Researcher: The target is a bacterial HNH endonuclease: MTRKRISDDVQARVLTRSRRRCCICYGLNRDTSIKQGQIAHIDQDSANAAEDNLVFLCMPCHDKYDSTTRQSKNFTAAEIRHFREELDQALTSAFSQPVAFGDVLSQPRQSSANHYIRIGGGVSSAELTIHTLPNGDVRVVGEALWGTDREYGPNIGTLDFLATPDGGVVRYENHLLGKEKPYRAVLRIVENGLVFEEEGFNGYFGMNVTFGGEYARAT

The starting binder is a nanobody, numbered sequentially along its chain: EVQVVESGGGLVQPGGSLRLSCAASGFTFGFIGRLIAWYRQAPGNQHERVAIITMSGRTLYPDSVKGRFTISRDNAKNTGYLQMNSLKSEDTAVYYCARKVNVQGQTENIVYWGQGTQVTVSS

Modelled complex:
Amino acid sequence: MTRKRISDDVQARVLTRSRRRCCICYGLNRDTSIKQGQIAHIDQDSANAAEDNLVFLCMPCHDKYDSTTRQSKNFTAAEIRHFREELDQALTSAFSQPVAFGDVLSQPRQSSANHYIRIGGGVSSAELTIHTLPNGDVRVVGEALWGTDREYGPNIGTLDFLATPDGGVVRYENHLLGKEKPYRAVLRIVENGLVFEEEGFNGYFGMNVTFGGEYARAT
Amino acid sequence: EVQVVESGGGLVQPGGSLRLSCAASGFTFGFIGRLIAWYRQAPGNQHERVAIITMSGRTLYPDSVKGRFTISRDNAKNTGYLQMNSLKSEDTAVYYCARKVNVQGQTENIVYWGQGTQVTVSS
Repeated sequence: MTRKRISDDVQARVLTRSRRRCCICYGLNRDTSIKQGQIAHIDQDSANAAEDNLVFLCMPCHDKYDSTTRQSKNFTAAEIRHFREELDQALTSAFSQPVAFGDVLSQPRQSSANHYIRIGGGVSSAELTIHTLPNGDVRVVGEALWGTDREYGPNIGTLDFLATPDGGVVRYENHLLGKEKPYRAVLRIVENGLVFEEEGFNGYFGMNVTFGGEYARAT
Repeated sequence: EVQVVESGGGLVQPGGSLRLSCAASGFTFGFIGRLIAWYRQAPGNQHERVAIITMSGRTLYPDSVKGRFTISRDNAKNTGYLQMNSLKSEDTAVYYCARKVNVQGQTENIVYWGQGTQVTVSS
């Protein structure tokens, strides 16, 4: 069996279409967290590099799906296509603006996004952008740094999640495999800023990176 | 398997410009969730950080190059760039591209280094 290479363009489309969410984790657990994973062949034929035969899966799900061992733990191709479609629809609904990542519509960007910068911190910084989506949900995009003057550069942490606000309160929870307690974040939006409360371990943050604190709304 | 390759080095006169490239292959993640950094090392010196660009496009520069060097990236090509203008003799060094990634379940960033590209500024 000859494995056919997947072109860089096709890989990029599969990864950006899924926004690196695992469709199995979403389909089973409504897990919308960004995953480390790989592209799998839905029909399990590595010679078929057609884009519609490709799906992004987190490493645990990828390993289970590509298994050819004696165990019957794999999902069927039909189940994977269904899960992929469910994830695609959810992401499309949540990100109703295809310009969210740099491509722009022909008109100026509206103030549908609010930007927040954490107060204080010295060599520690954090920024948040909260996009209000047409369905009333928000997309929260965050980037935090620690150690901006370090010889090998800062450690970095990121957030990118969807939430339904409740009275100016935005909640996020991320469960990592092998951890008993989730990472939890509560963002309390006020007139000219927000307060970010967090607890627990987020496996995507580098050492000493935090988002917690008070943020001022940027103009 | 992840590979990082620098290119674009060479000999240039003081005041000149060069553009370095940092290509990567074997990543299943592309640029998403990654930090790209440029470092340099002259003979007998420690590594010096010269530019960082984050996932959101935030950039960081030490004072020694601020205003002269510009880091950028092209996500479609999975490539980072370092535009070096107004070059000085003290910019002579081997320039290394590094890519930092977070690994799920670990708090430490993993760094992938290239082999370097020589930049020489002399008349």

Modeller: All structures and binding outcomes here are computed predictions, not measurements.

Researcher: The first mutant is T28I+I32R+L35G+G105L. Binder Leu35 rests on target Ile156, binder Gly105 grazes target Phe201 and Gly203, and the other two have no steady contact. Does binding get worse or better?

Modeller: Worse, the prediction says. No reliable pose emerges. Losing leucine's hydrophobic contact may hurt, but the mutations cannot be separated.

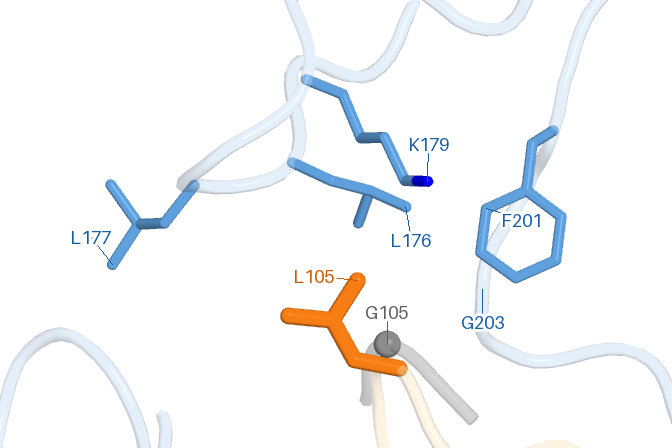
G105L near target Phe201 and Gly203, with the old residue gray, the new one orange and target residues blue. In every panel, a dashed line is a polar contact in that particular model; the description keeps to bonds found in a majority of the models.

Researcher: Binder Phe29 brushes target Lys35, and binder Met55 hydrogen-bonds through its backbone to target Glu143. Does F29S+M55S weaken or strengthen the grip?

Modeller: It is predicted to weaken it, and the pose is uncertain. Serine could make the same backbone bond, so the old contacts don't explain the loss.

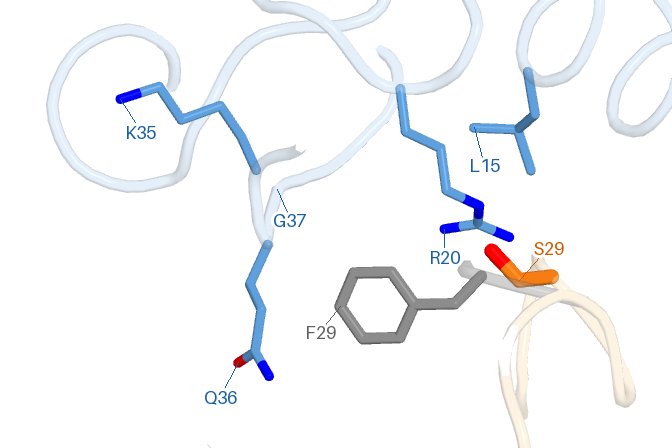
F29S laid onto the earlier pose, near target Arg20, Lys35 and Gln36.

Researcher: Binder Arg58 hydrogen-bonds to target Ser125 and forms a salt bridge with Glu127, while binder Val103 skims target Gly203. What happens to affinity with R58H+V103S?

Modeller: Predicted affinity holds about steady, so the starting sequence remains the working design. The salt bridge may be dispensable, though there is no dependable pose to check.

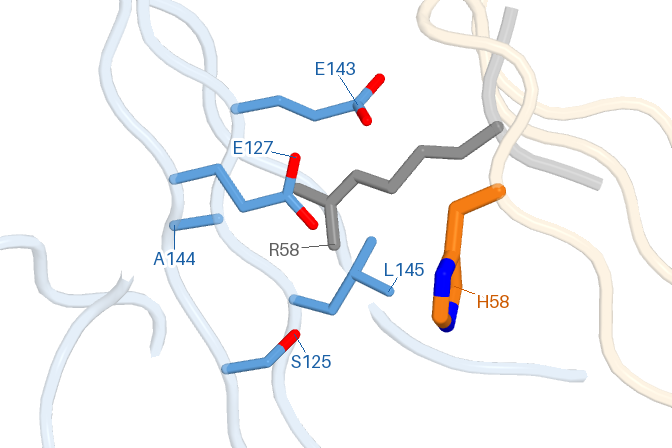
R58H beside target Ser125, Glu127 and Leu145.

Researcher: L35D changes only the leucine lying against target Ile156. Where does it stand relative to the working design?

Modeller: Behind it in predicted binding. Its placement is unresolved, but a charged aspartate probably suits that hydrophobic neighbour poorly, since a carboxylate is costly to strip of water.

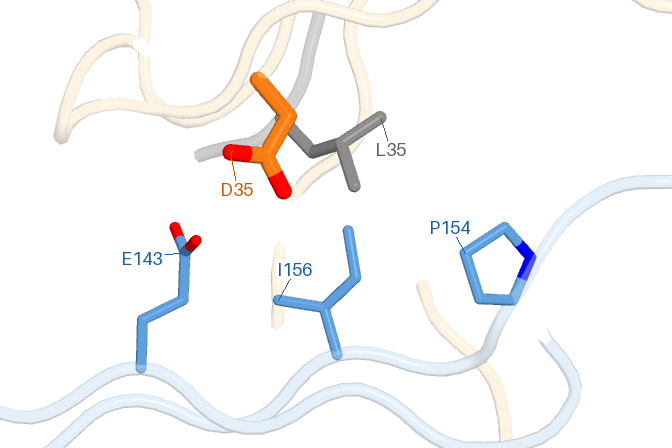
L35D beside target Glu143, Pro154 and Ile156.

Researcher: Next is F27Y+T54Y+K100R+V103A. Binder Thr54 hydrogen-bonds to target Glu143 and touches Leu145, and binder Lys100 bonds to the target backbone from Tyr152 to Pro154. The other two make little or no contact. Is this likely to be stickier?

Modeller: No, it is predicted to be less sticky, with no trustworthy pose. Larger side chains at binder positions 54 and 100 might disrupt closely fitted hydrogen bonds.

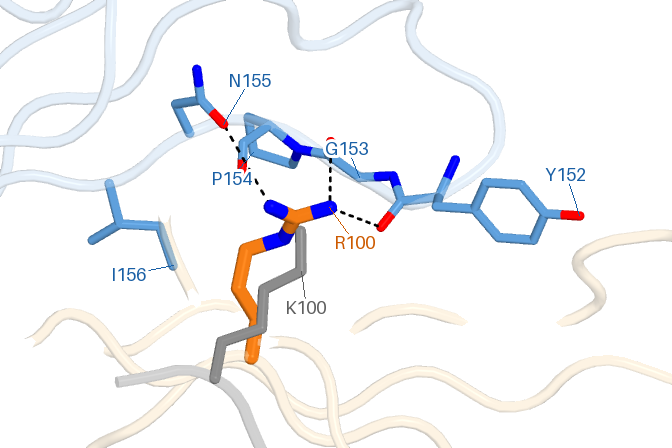
K100R beside the target stretch from Tyr152 to Ile156.

Researcher: Binder Ser56 bonds to target Glu143 through side chain and backbone, and binder Gln104 leans on target Tyr204. Is binding worse or better with S56Y+Q104L?

Modeller: Better, as modelled, and this becomes the working design. Tyr56 lies against target His115, Glu127 and Glu143 and hydrogen-bonds to Thr129 and the Val141 backbone. Binder Leu104 only grazes target Gly203. The pose shifts, and binder Arg49 and Thr54 lose their bonds to target Thr148 and Glu143, respectively. Tyrosine's reach across the target's strands may outweigh those losses, though neither mutation is tested alone.

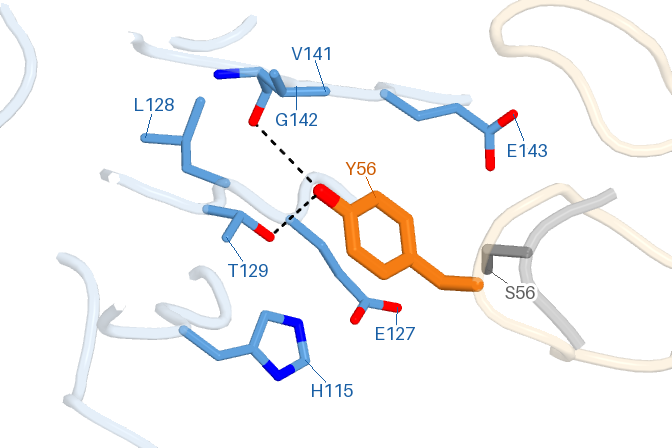
S56Y among target His115, Glu127, Thr129, Val141 and Glu143.

Researcher: Consider L35V+M55K+R58L+Q106H. Binder Leu35 touches target Ile156, Met55 sits against target Val141 and Glu143, Arg58 bonds to target Ser125, and Gln106 has no steady partner. Does the grip weaken or strengthen?

Modeller: The predicted grip weakens greatly. No clear pose results, so I can only suspect that disturbing several contacts together is too costly.

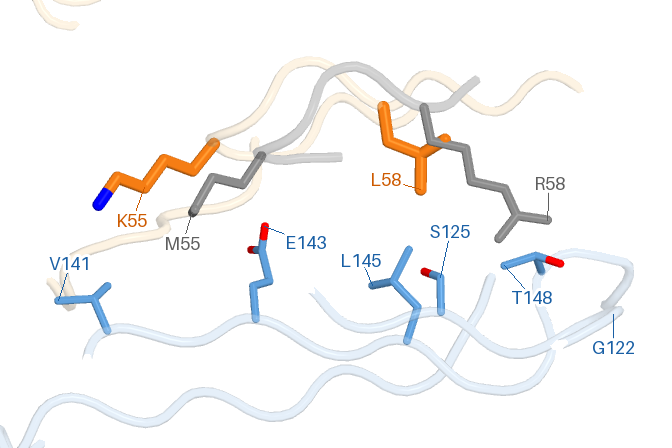
R58L and M55K near target Ser125, Val141 and Glu143.

Researcher: Binder Thr107 has no stable target contact in the working design. What does T107D do to affinity?

Modeller: Computed affinity rises, and the mutation is kept. Asp107 nestles against target Met207, and their backbones hydrogen-bond. Threonine makes that bond in the starting design too, so aspartate may help by positioning the binder's CDR3 loop; no salt bridge appears.

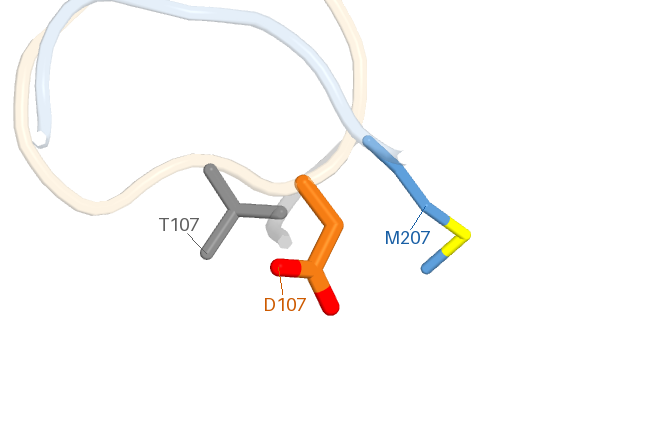
T107D beside target Met207.

Researcher: Binder Ile32 now contacts target Val141, Gly142 and Thr158, and binder Leu104 contacts target Pro60, Leu176, Gly203 and Tyr204. Binder Gly33 skims target Ile156 and Thr158, while binder Val111 has no steady partner. Where does I32T+G33A+L104V+V111M stand against the working design?

Modeller: Ahead in predicted binding, so it takes over. Of the new residues, only Met111 reaches the target, faintly, at Tyr152. But the pose shifts: binder Leu35 gains target Pro154, Thr54 regains packing against target Glu143, and Tyr39 moves its hydrogen bond to the target's Glu151 backbone. Binder Arg34 also escapes the like charge of target Arg20. The benefit may therefore be indirect.

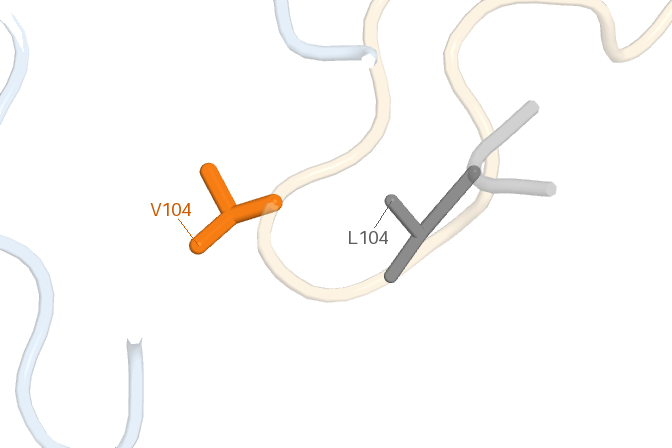
L104V with the old binder laid onto the new pose and no target residue close enough to draw.

Researcher: Binder Arg34 touches target Ile156 and bonds to Thr158, binder Glu108 touches target Gly206, and binder Gly30 has no lasting contact. Is G30L+R34Q+E108V likely to be stickier?

Modeller: Yes, it is predicted to be, and all three carry forward. Leu30 stays unengaged, Gln34 brushes target Ile156, and Val108 meets target Met207, a plausible hydrophobic match. Binder Thr32, Lys100 and Asn102 gain contacts with target Thr158, Asn155 and Phe205, respectively, so a better overall fit may contribute.

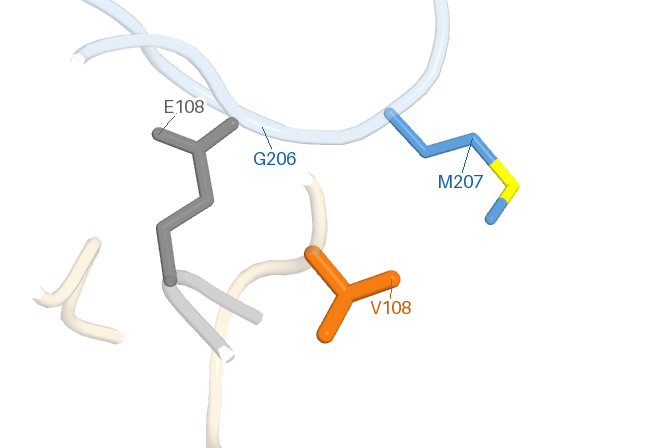
E108V near target Gly206 and Met207, with the old binder laid onto the new pose.

Researcher: Binder Tyr56 now lies among target Val99, Phe101, Val141, Glu143 and Thr158, and binder Asp107 pairs backbones with target Met207. Does Y56M+D107T make binding worse or better?

Modeller: Worse, by prediction. Thr107 keeps the backbone bond, but Met56 holds only target Glu143, and binder Arg58 loses target Phe101. A flexible methionine probably cannot replace the broad ring, although undoing the earlier gain at 107 may also matter.

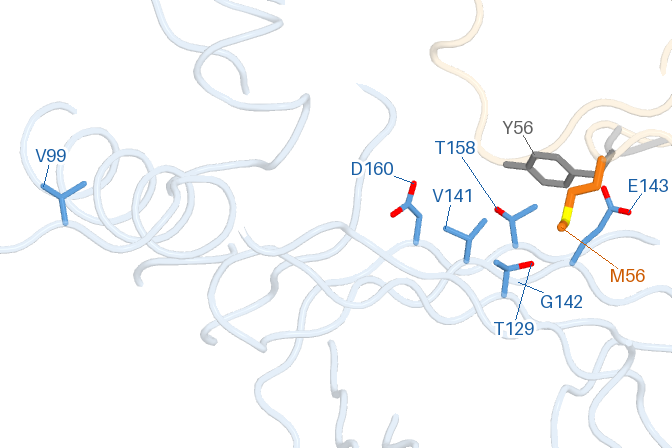
Y56M among target Val99, Val141, Glu143 and Thr158.

Researcher: T32R+M55F+Y56M+N102H replaces that tyrosine too. Binder Thr32 bonds to target Thr158 and Tyr204, Met55's backbone bonds to target Glu143, and Asn102 engages target Tyr204 and Phe205. Is the grip weakened or strengthened?

Modeller: Sharply weakened in the model. Binder His102 bonds to the target backbone from Gly203 to Phe205, but Arg32 has no steady contact, Phe55 hardly reaches target Glu143, and Met56 misses target Val99 and Phe101. Those losses in CDR1 and CDR2 probably outweigh the histidine's bonds.

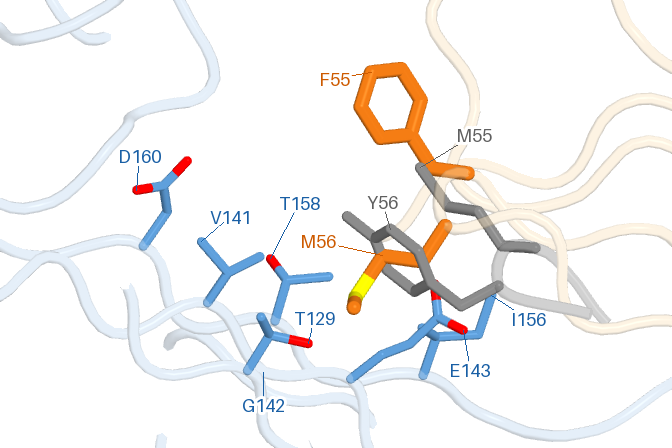
Y56M and M55F near target Val141, Gly142 and Glu143.

Researcher: Binder Ala33 touches target Ile156 and Gly157. Binder Asn102 and Asn109 hydrogen-bond to the target backbone at Tyr204 and Ile156, respectively. What happens to affinity with A33Q+N102I+N109F?

Modeller: Expected affinity falls. Gln33 bonds to target Tyr204, but Ile102 and Phe109 offer only packing, and binder Thr32 loses its bond to target Thr158. Exposed target backbone probably prefers amide partners to hydrocarbons, which cannot satisfy its polar groups.

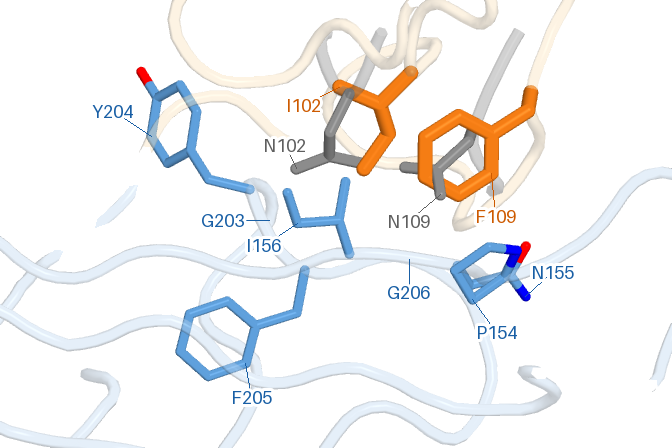
N102I and N109F near target Asn155, Ile156, Tyr204 and Phe205.

Researcher: T32R+T54S+Y56M again replaces binder Thr32, on target Tyr204, and Tyr56, by target Phe101. It also trims Thr54, which touches target Glu143 and Leu145. Where does it stand against the working design?

Modeller: Far behind in predicted binding. The pose shifts. Ser54 keeps the bond to target Glu143 but loses the packing, plausibly for want of threonine's methyl. Arg32 touches target Tyr204 without bonding, Met56 covers less surface, and binder Arg58 loses its salt bridge to target Glu127. No single mutation can be blamed.

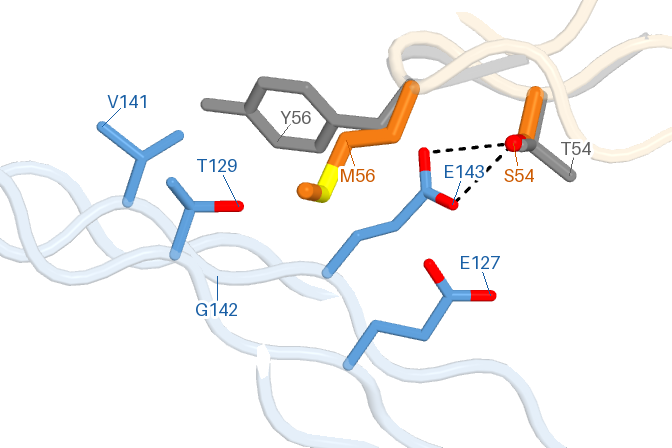
Y56M and T54S near target Glu127, Val141 and Glu143, with the old binder laid onto the new pose.

Researcher: Binder Val104 now rests on target Tyr204. Is V104L likely to make the binder stickier?

Modeller: No, predicted binding is about unchanged, so valine stays. Leucine touches target Leu176 instead, apparently an even trade of hydrophobic contacts.

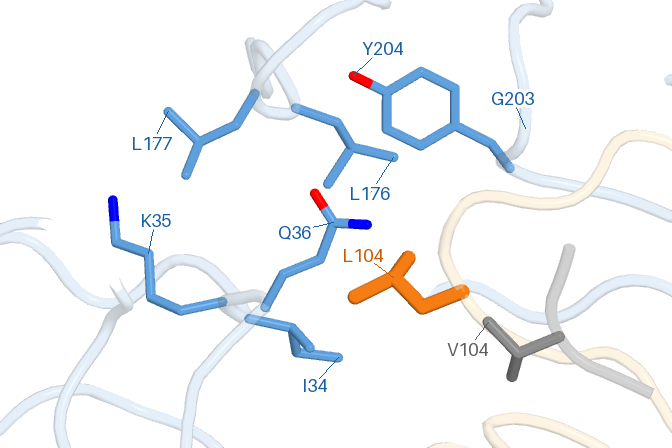
V104L near target Leu176 and Tyr204.

Researcher: Which design comes out best overall?

Modeller: The one carrying G30L+I32T+G33A+R34Q+S56Y+Q104V+T107D+E108V+V111M, predicted to bind far better than the start, with a confidently modelled interface: EVQVVESGGGLVQPGGSLRLSCAASGFTFLFTAQLIAWYRQAPGNQHERVAIITMYGRTLYPDSVKGRFTISRDNAKNTGYLQMNSLKSEDTAVYYCARKVNVVGQDVNIMYWGQGTQVTVSS

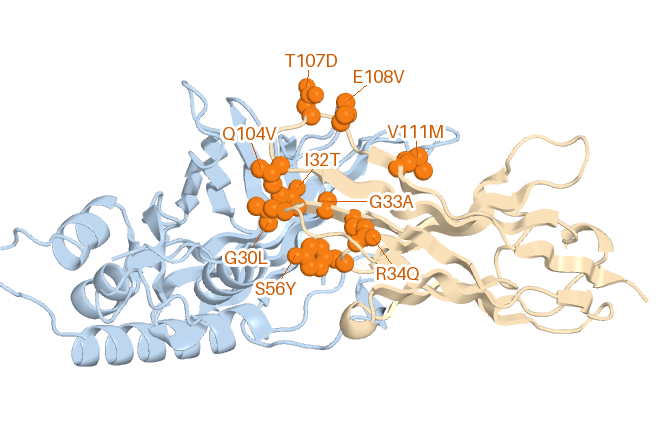
The final complex, with the target pale blue, the binder pale orange and side chains that differ from the start as orange spheres.

Researcher: What does this target want from a binder?

Modeller: In CDR2, the predictions favor tyrosine at 56, spanning target Val99, Phe101 and Val141, and threonine at 54, which both bonds to and packs against target Glu143. In CDR1 they favor compact Thr32 and Ala33, with hydrophobic Leu35 against target Pro154 and Ile156.

In CDR3 they favor polar Lys100, Asn102 and Asn109 for hydrogen bonds to the target's backbone, and Asp107 and Val108 beside target Met207. Binder position 104 accepts valine or leucine.

They argue against aspartate at binder position 35. Less certainly, because these mutations come in groups, they also disfavor methionine at 56, arginine at 32, a larger or smaller residue at 54, and hydrophobic replacements for the asparagines at 102 and 109.